Scientist: The target is a peptide chain release factor domain-containing protein from Bacillales.

Target sequence: MKTMLDRLKSIEERYEKLNEYLSDPEVVNDPTKLREYSKEQSDIQETVEVYRQYRAAYDQLNDAKAMLEEKLDAEMRDMVKEEISELTEETERLEDELKILLIPKDPNDNKNVIVEVRGAAGGEEAALFCRKPLPHVQSLC

Starting binder: EPIRVFNFDDGDYFYVAVIVGKLLTLFVYSNEDPDLYYRIFVDENKRITAVEIDGKIHPFEDLPPDNRKVFNEFLAKALKEVAAQQ

Where is the site?

Colleague: Mainly on a helical stretch of the target from L22 to S42, plus a loop around F129. All structures and binding effects here come from computational prediction, not measurement.

Scientist: What do the binder edits I3L and V28M do in round 1?

Colleague: Predicted binding is essentially unchanged, so the starting binder remains the working design. In the loop, leucine covers target N19, L22 and S23 as the similarly hydrophobic isoleucine does. On strand 3, M28 gives up valine's contact with target F129.

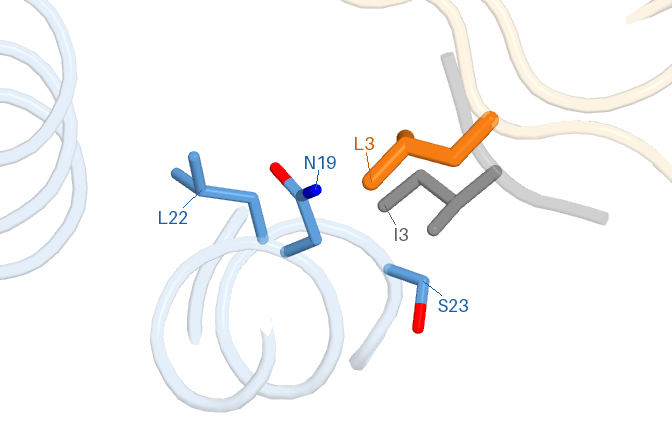
I3L beside target N19, L22 and S23, with the old side chain gray, the new one orange and target residues blue. Each close-up shows one of several predicted models, with close polar atoms joined by dashes; only those that persist from model to model count as bonds in the text.

Scientist: Round 2 pairs Y29Q with F71N.

Colleague: They are predicted to weaken binding, with no reliable pose. Binder Y29, on strand 3, normally lies against target P31 and R35 and hydrogen-bonds to that proline's backbone, while helix residue F71 meets target F129. Smaller amides probably replace these rings poorly.

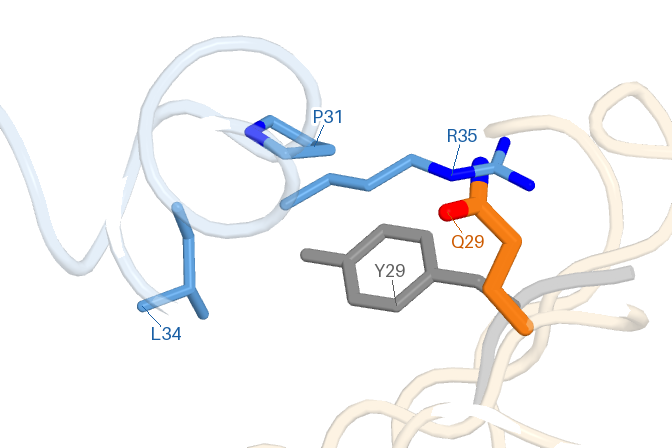
Y29Q laid onto the earlier pose, with target P31, L34 and R35.

Scientist: And N67G with K69R in round 3?

Colleague: Predicted binding holds level, and neither is kept. Both helix positions are peripheral here: glycine loses a faint touch on target C130, and arginine just reaches target H136.

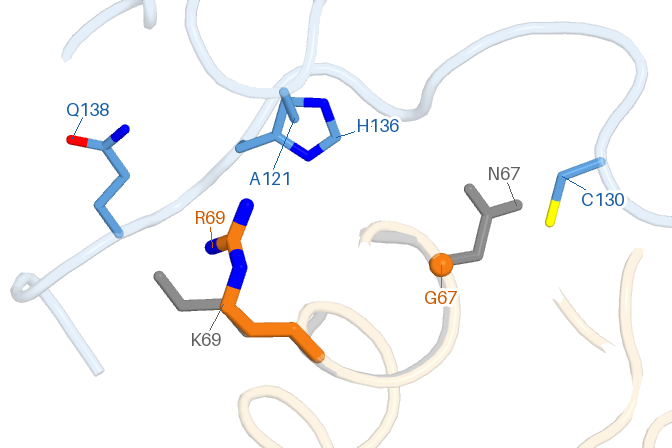
N67G and K69R with target A121, C130, H136 and Q138.

Scientist: Round 4 has V5A and V70R.

Colleague: The complex is predicted to be about as stable, so the working design stands. Binder position 5, on strand 1, trades packing against target L22 and Q41 for a backbone hydrogen bond with target V115. Helix position 70 leaves target F129. The binder docks differently, which obscures each valine's value.

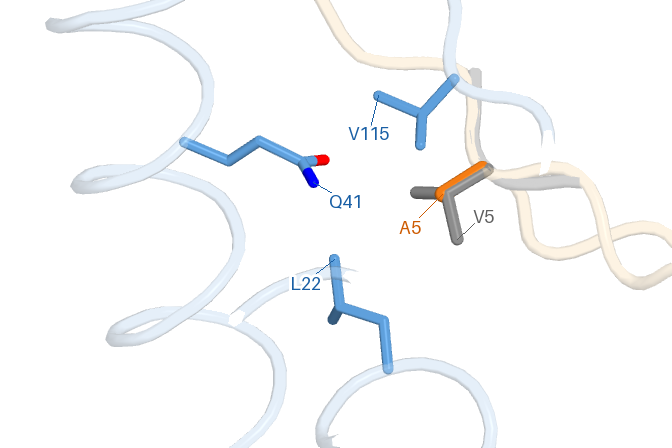
V5A with target L22, Q41 and V115.

Scientist: What about F14M and F71L in round 5?

Colleague: They make little difference to predicted binding and are set aside. On strand 2, methionine keeps phenylalanine's contacts with target S38 and K39, swapping target S42 for R35. Binder L71 no longer reaches target F129. Neither ring seems essential.

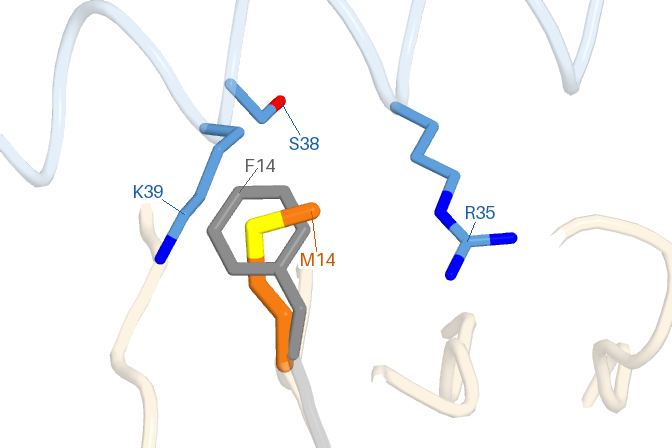
F14M with target R35, S38 and K39.

Scientist: Round 6 combines Y29R, L36A and Y38L.

Colleague: Predicted binding is weaker. In a different pose, binder R29 leaves the tyrosine's site and hydrogen-bonds to target Q41 and the S38 backbone. On strand 4, A36 grazes target L134 and L38 meets target F129. These contacts apparently don't make up for the original arrangement.

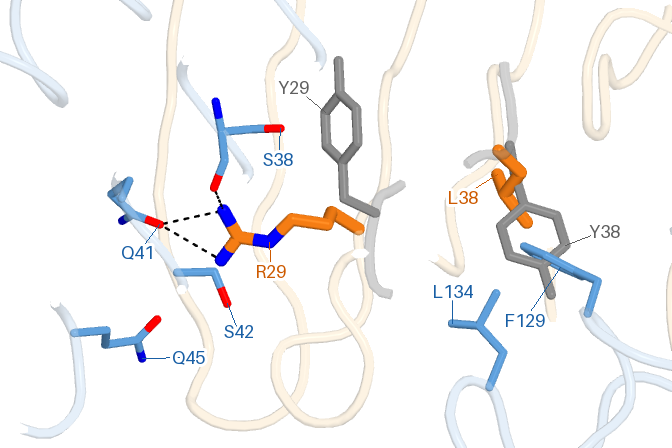
Y29R and Y38L with target S38, Q41, S42, Q45, F129 and L134.

Scientist: How does Y29R fare with N31F in round 7?

Colleague: The pair is predicted to weaken binding sharply, and the pose is uncertain. Binder loop residue N31 originally just brushes target R35. Putting a bulky ring there and a positive charge at position 29 may suit that arginine's surroundings badly.

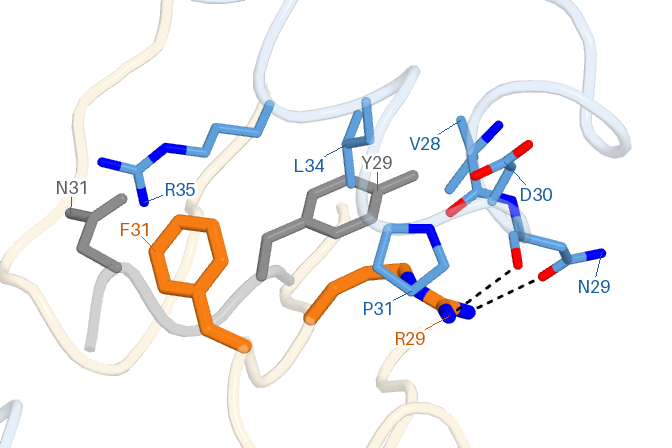
Y29R and N31F with target V28, N29, D30, P31, L34 and R35.

Scientist: Round 8 brings Y15I, Y29I and D54W.

Colleague: Predicted binding is much weaker, with no dependable pose. Binder Y15 and D54 have little or no target contact beforehand, so suspicion falls on position 29, where isoleucine offers neither a flat ring nor a hydroxyl.

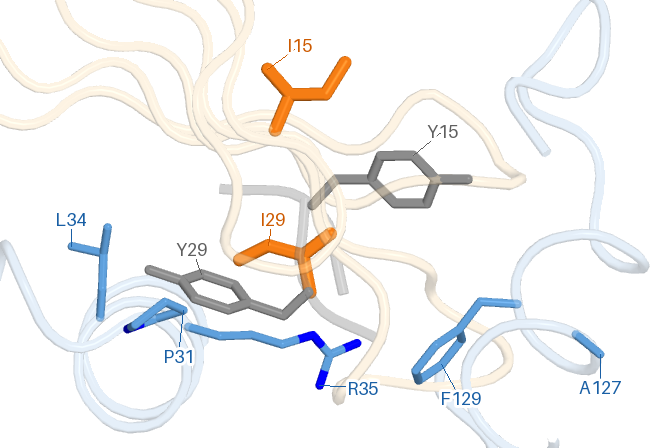
Y29I and Y15I with target P31, L34, R35, A127 and F129.

Scientist: Round 9 is E32L with L36M.

Colleague: Predicted binding stays about the same, and the working design stays too. Binder loop position 32 has no steady contact either way, and M36 only skims target R35, E125 and F129.

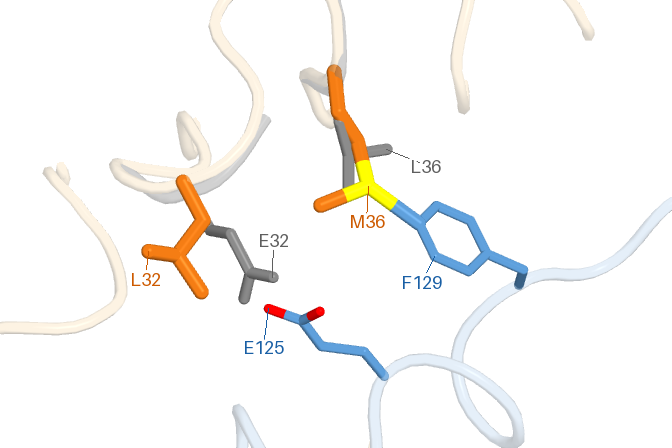
L36M and E32L with target E125 and F129.

Scientist: What follows from F14Y and Y29R in round 10?

Colleague: They are predicted to destabilize the complex greatly, leaving the pose unresolved. Binder position 14 adds a hydroxyl to the ring facing target S38, K39 and S42. Its effect can't be separated out, but losing binder Y29 again accompanies a setback.

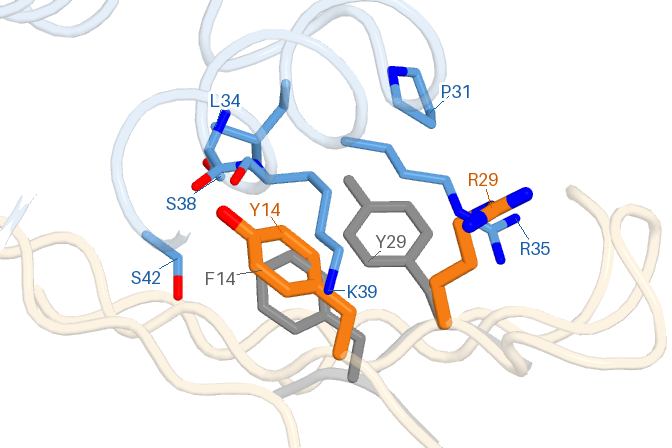
F14Y and Y29R laid onto the earlier pose, with target P31, L34, R35, S38, K39 and S42.

Scientist: Round 11 tries D9E, F27L and D66Q.

Colleague: These are predicted to weaken binding. On strand 1, E9 preserves the salt bridge to target K39, and helix residue Q66 hardly reaches target L128. On strand 3, L27 keeps target L34 but loses target P31. Proline packs well against aromatic rings, so that loss is a plausible cause.

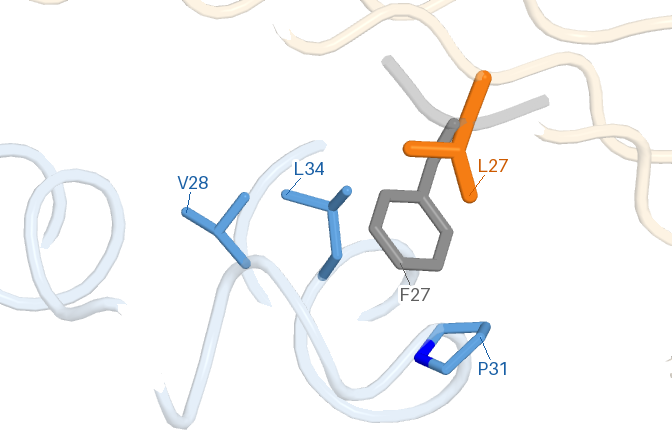
F27L with target V28, P31 and L34.

Scientist: And L36G, D66E and K80A in round 12?

Colleague: Predicted binding is much stronger, and this becomes the working design. Binder G36 barely meets target R35, and helix positions 66 and 80 have no steady contact, so direct contacts don't explain the gain. The binder shifts, bringing its I3 against target P25 and V28, and its V18 against target V28. Better hydrophobic packing may contribute, though round 5 shows the same I3 contacts without benefit.

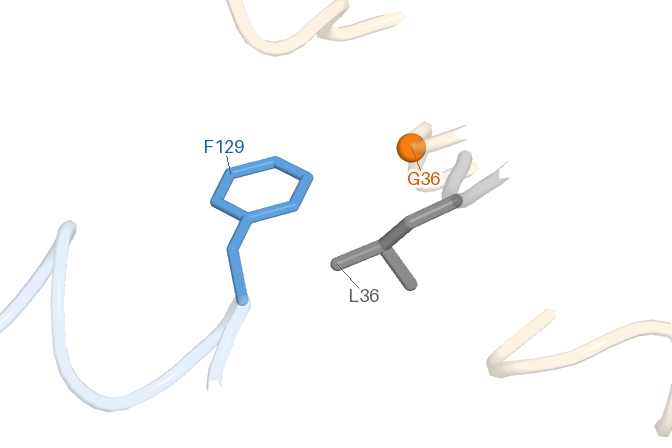
L36G with target F129.

Scientist: Round 13 adds R39E and K56I to that design.

Colleague: Predicted binding weakens. Binder R39, on strand 4, hydrogen-bonds to the target N29 backbone and rests against target P31. Glutamate, shorter and unable to donate that bond, does neither. Binder position 56 makes no steady contact either way, so the arginine's loss is the likelier cause.

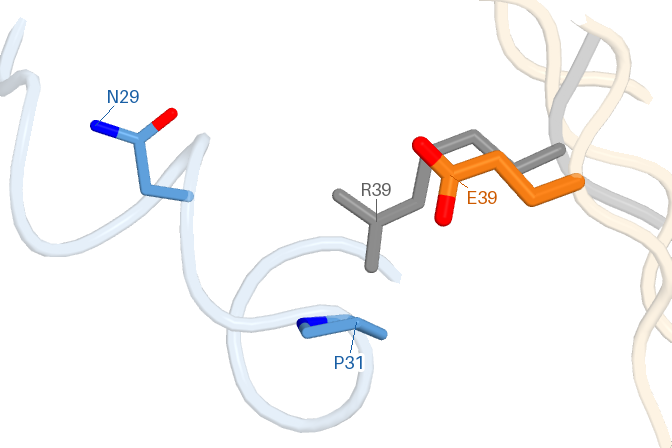
R39E with target N29 and P31.

Scientist: Round 14 groups D9E, P34Y and R39G.

Colleague: They are predicted to destabilize the complex. Binder E9 forms a salt bridge with target K39, which aspartate only grazes in the working design. But loop residue Y34 loses proline's backbone hydrogen bond to target R35, and glycine forfeits the arginine's contacts.

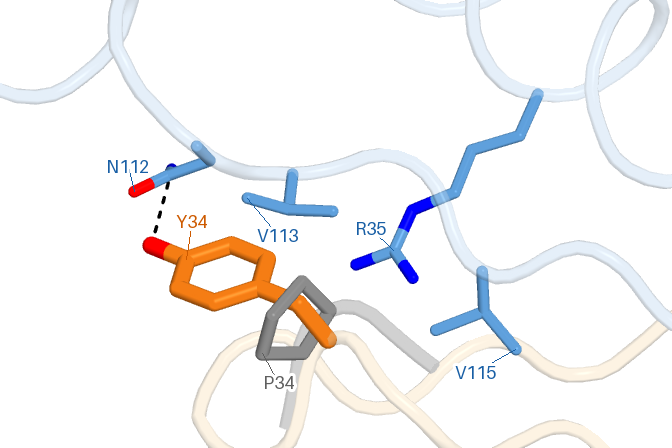
P34Y with target R35, N112, V113 and V115.

Scientist: What of Y29E, D35S and R39A in round 15?

Colleague: Predicted binding falls steeply. Binder E29 forms salt bridges with target R35 and K39, yet positions 29 and 39 both leave target P31. Loop residue S35 has no steady contact, and the backbones of binder S30 and P34 release target R35. Charge pairing seems a poor substitute for that fit.

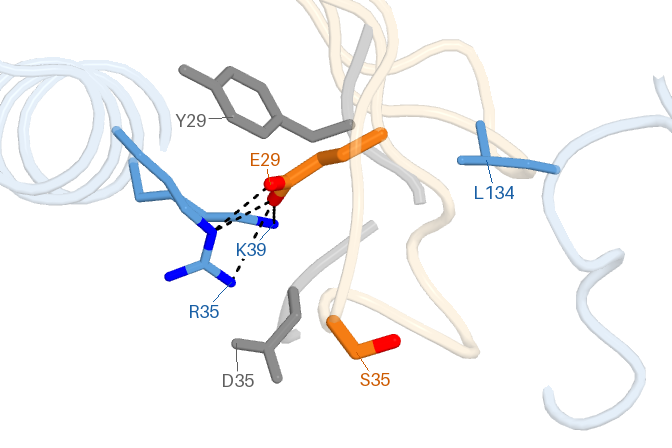
Y29E and D35S with target R35, K39 and L134.

Scientist: Round 16 makes D12E and Y15H.

Colleague: They are predicted to strengthen binding, and both join the working design. Binder loop residue E12 hydrogen-bonds to target H136, perhaps because glutamate reaches farther than aspartate. Position 15, on strand 2, has no steady contact before or after, though an indirect contribution is possible.

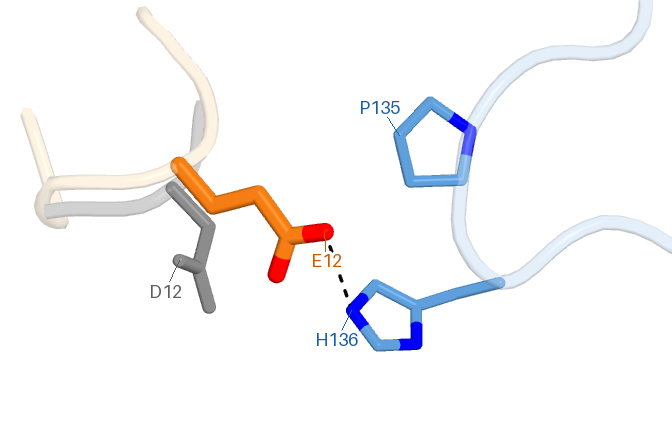
D12E with target P135 and H136.

Scientist: How about S30Q and P34F in round 17?

Colleague: Predicted binding is weaker. Binder F34 gains packing against target P31, but both edited positions lose their backbone hydrogen bonds to target R35. The original residues may shape the end of strand 3 and its loop to receive that arginine.

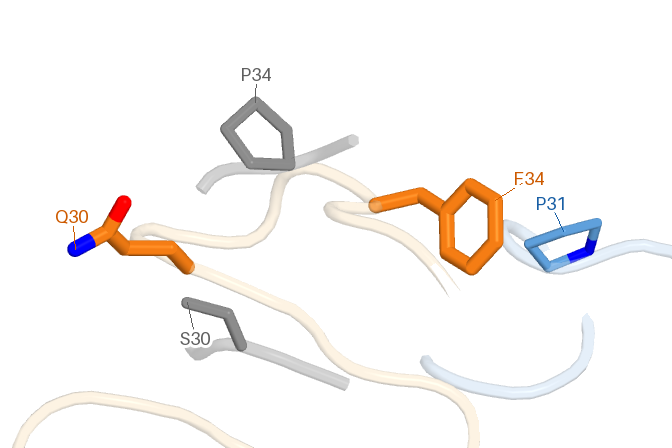
P34F and S30Q with target P31.

Scientist: Round 18 pairs P34Q with Y37R.

Colleague: The complex is predicted to be far less stable. Binder Q34 keeps the backbone bond to target R35, and R37, on strand 4, still touches target P31 as tyrosine does. The losses are nearby: binder D33 releases target R35, and binder R39 leaves target N29 and P31. A looser loop or repulsion between arginines could be responsible.

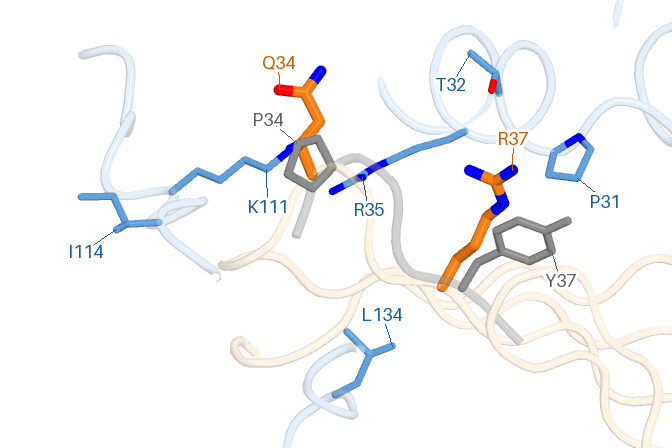
Y37R and P34Q with target P31, T32, R35, K111, I114 and L134.

Scientist: And D33V, R39F and N67T in round 19?

Colleague: They are predicted to weaken binding severely, with a different pose. Binder V33 loses the backbone bond to target R35. Binder F39 touches target P31 but cannot donate arginine's hydrogen bond, and T67 loses asparagine's bond to the target Q138 backbone. Any of these losses could matter.

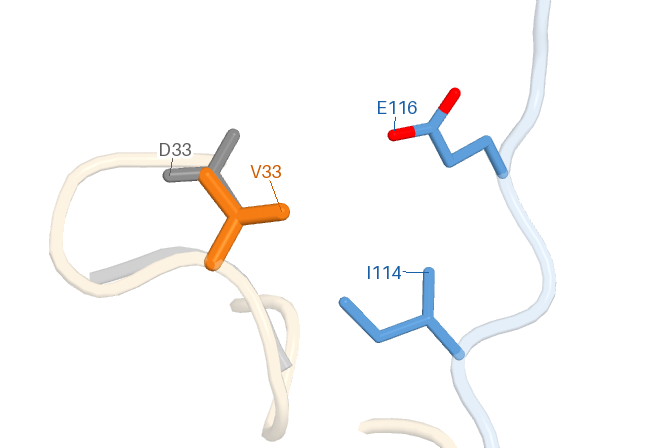
D33V with target I114 and E116.

Scientist: Which design is best overall?

Colleague: The one from round 16, carrying D12E, Y15H, L36G, D66E and K80A. Its modelled interface is confident, and its predicted binding is far stronger than the starting binder's.

Final sequence: EPIRVFNFDDGEYFHVAVIVGKLLTLFVYSNEDPDGYYRIFVDENKRITAVEIDGKIHPFEDLPPENRKVFNEFLAKALAEVAAQQ

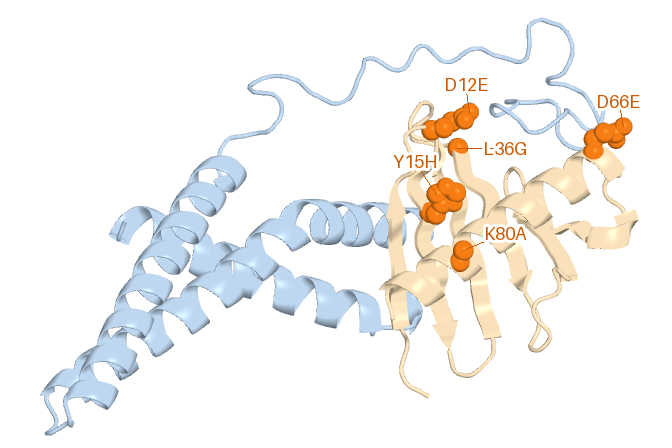
The final complex, with the target pale blue, the binder pale orange and side chains that differ from the start as orange spheres.

Scientist: What does this target want from a binder?

Colleague: The predictions favor aromatic rings at binder positions 27, 29 and 37 around target P31, with Y29 and R39 donating hydrogen bonds to the target backbone. They favor retaining binder S30, D33 and P34, whose backbones hold target R35. Hydrophobic binder residues I3, V16 and V18 cover the patch around target V28 and L34, while position 14 accepts phenylalanine or methionine. At the edges, binder D9 pairs with target K39, E12 with target H136, and N67 with target Q138. The trio of binder G36, E66 and A80 is favored as a set.

Above all, the predictions argue against replacing binder Y29, P34 or R39, even in exchange for new salt bridges or packing. Every variant that does so has weaker predicted binding, although each carries other edits too.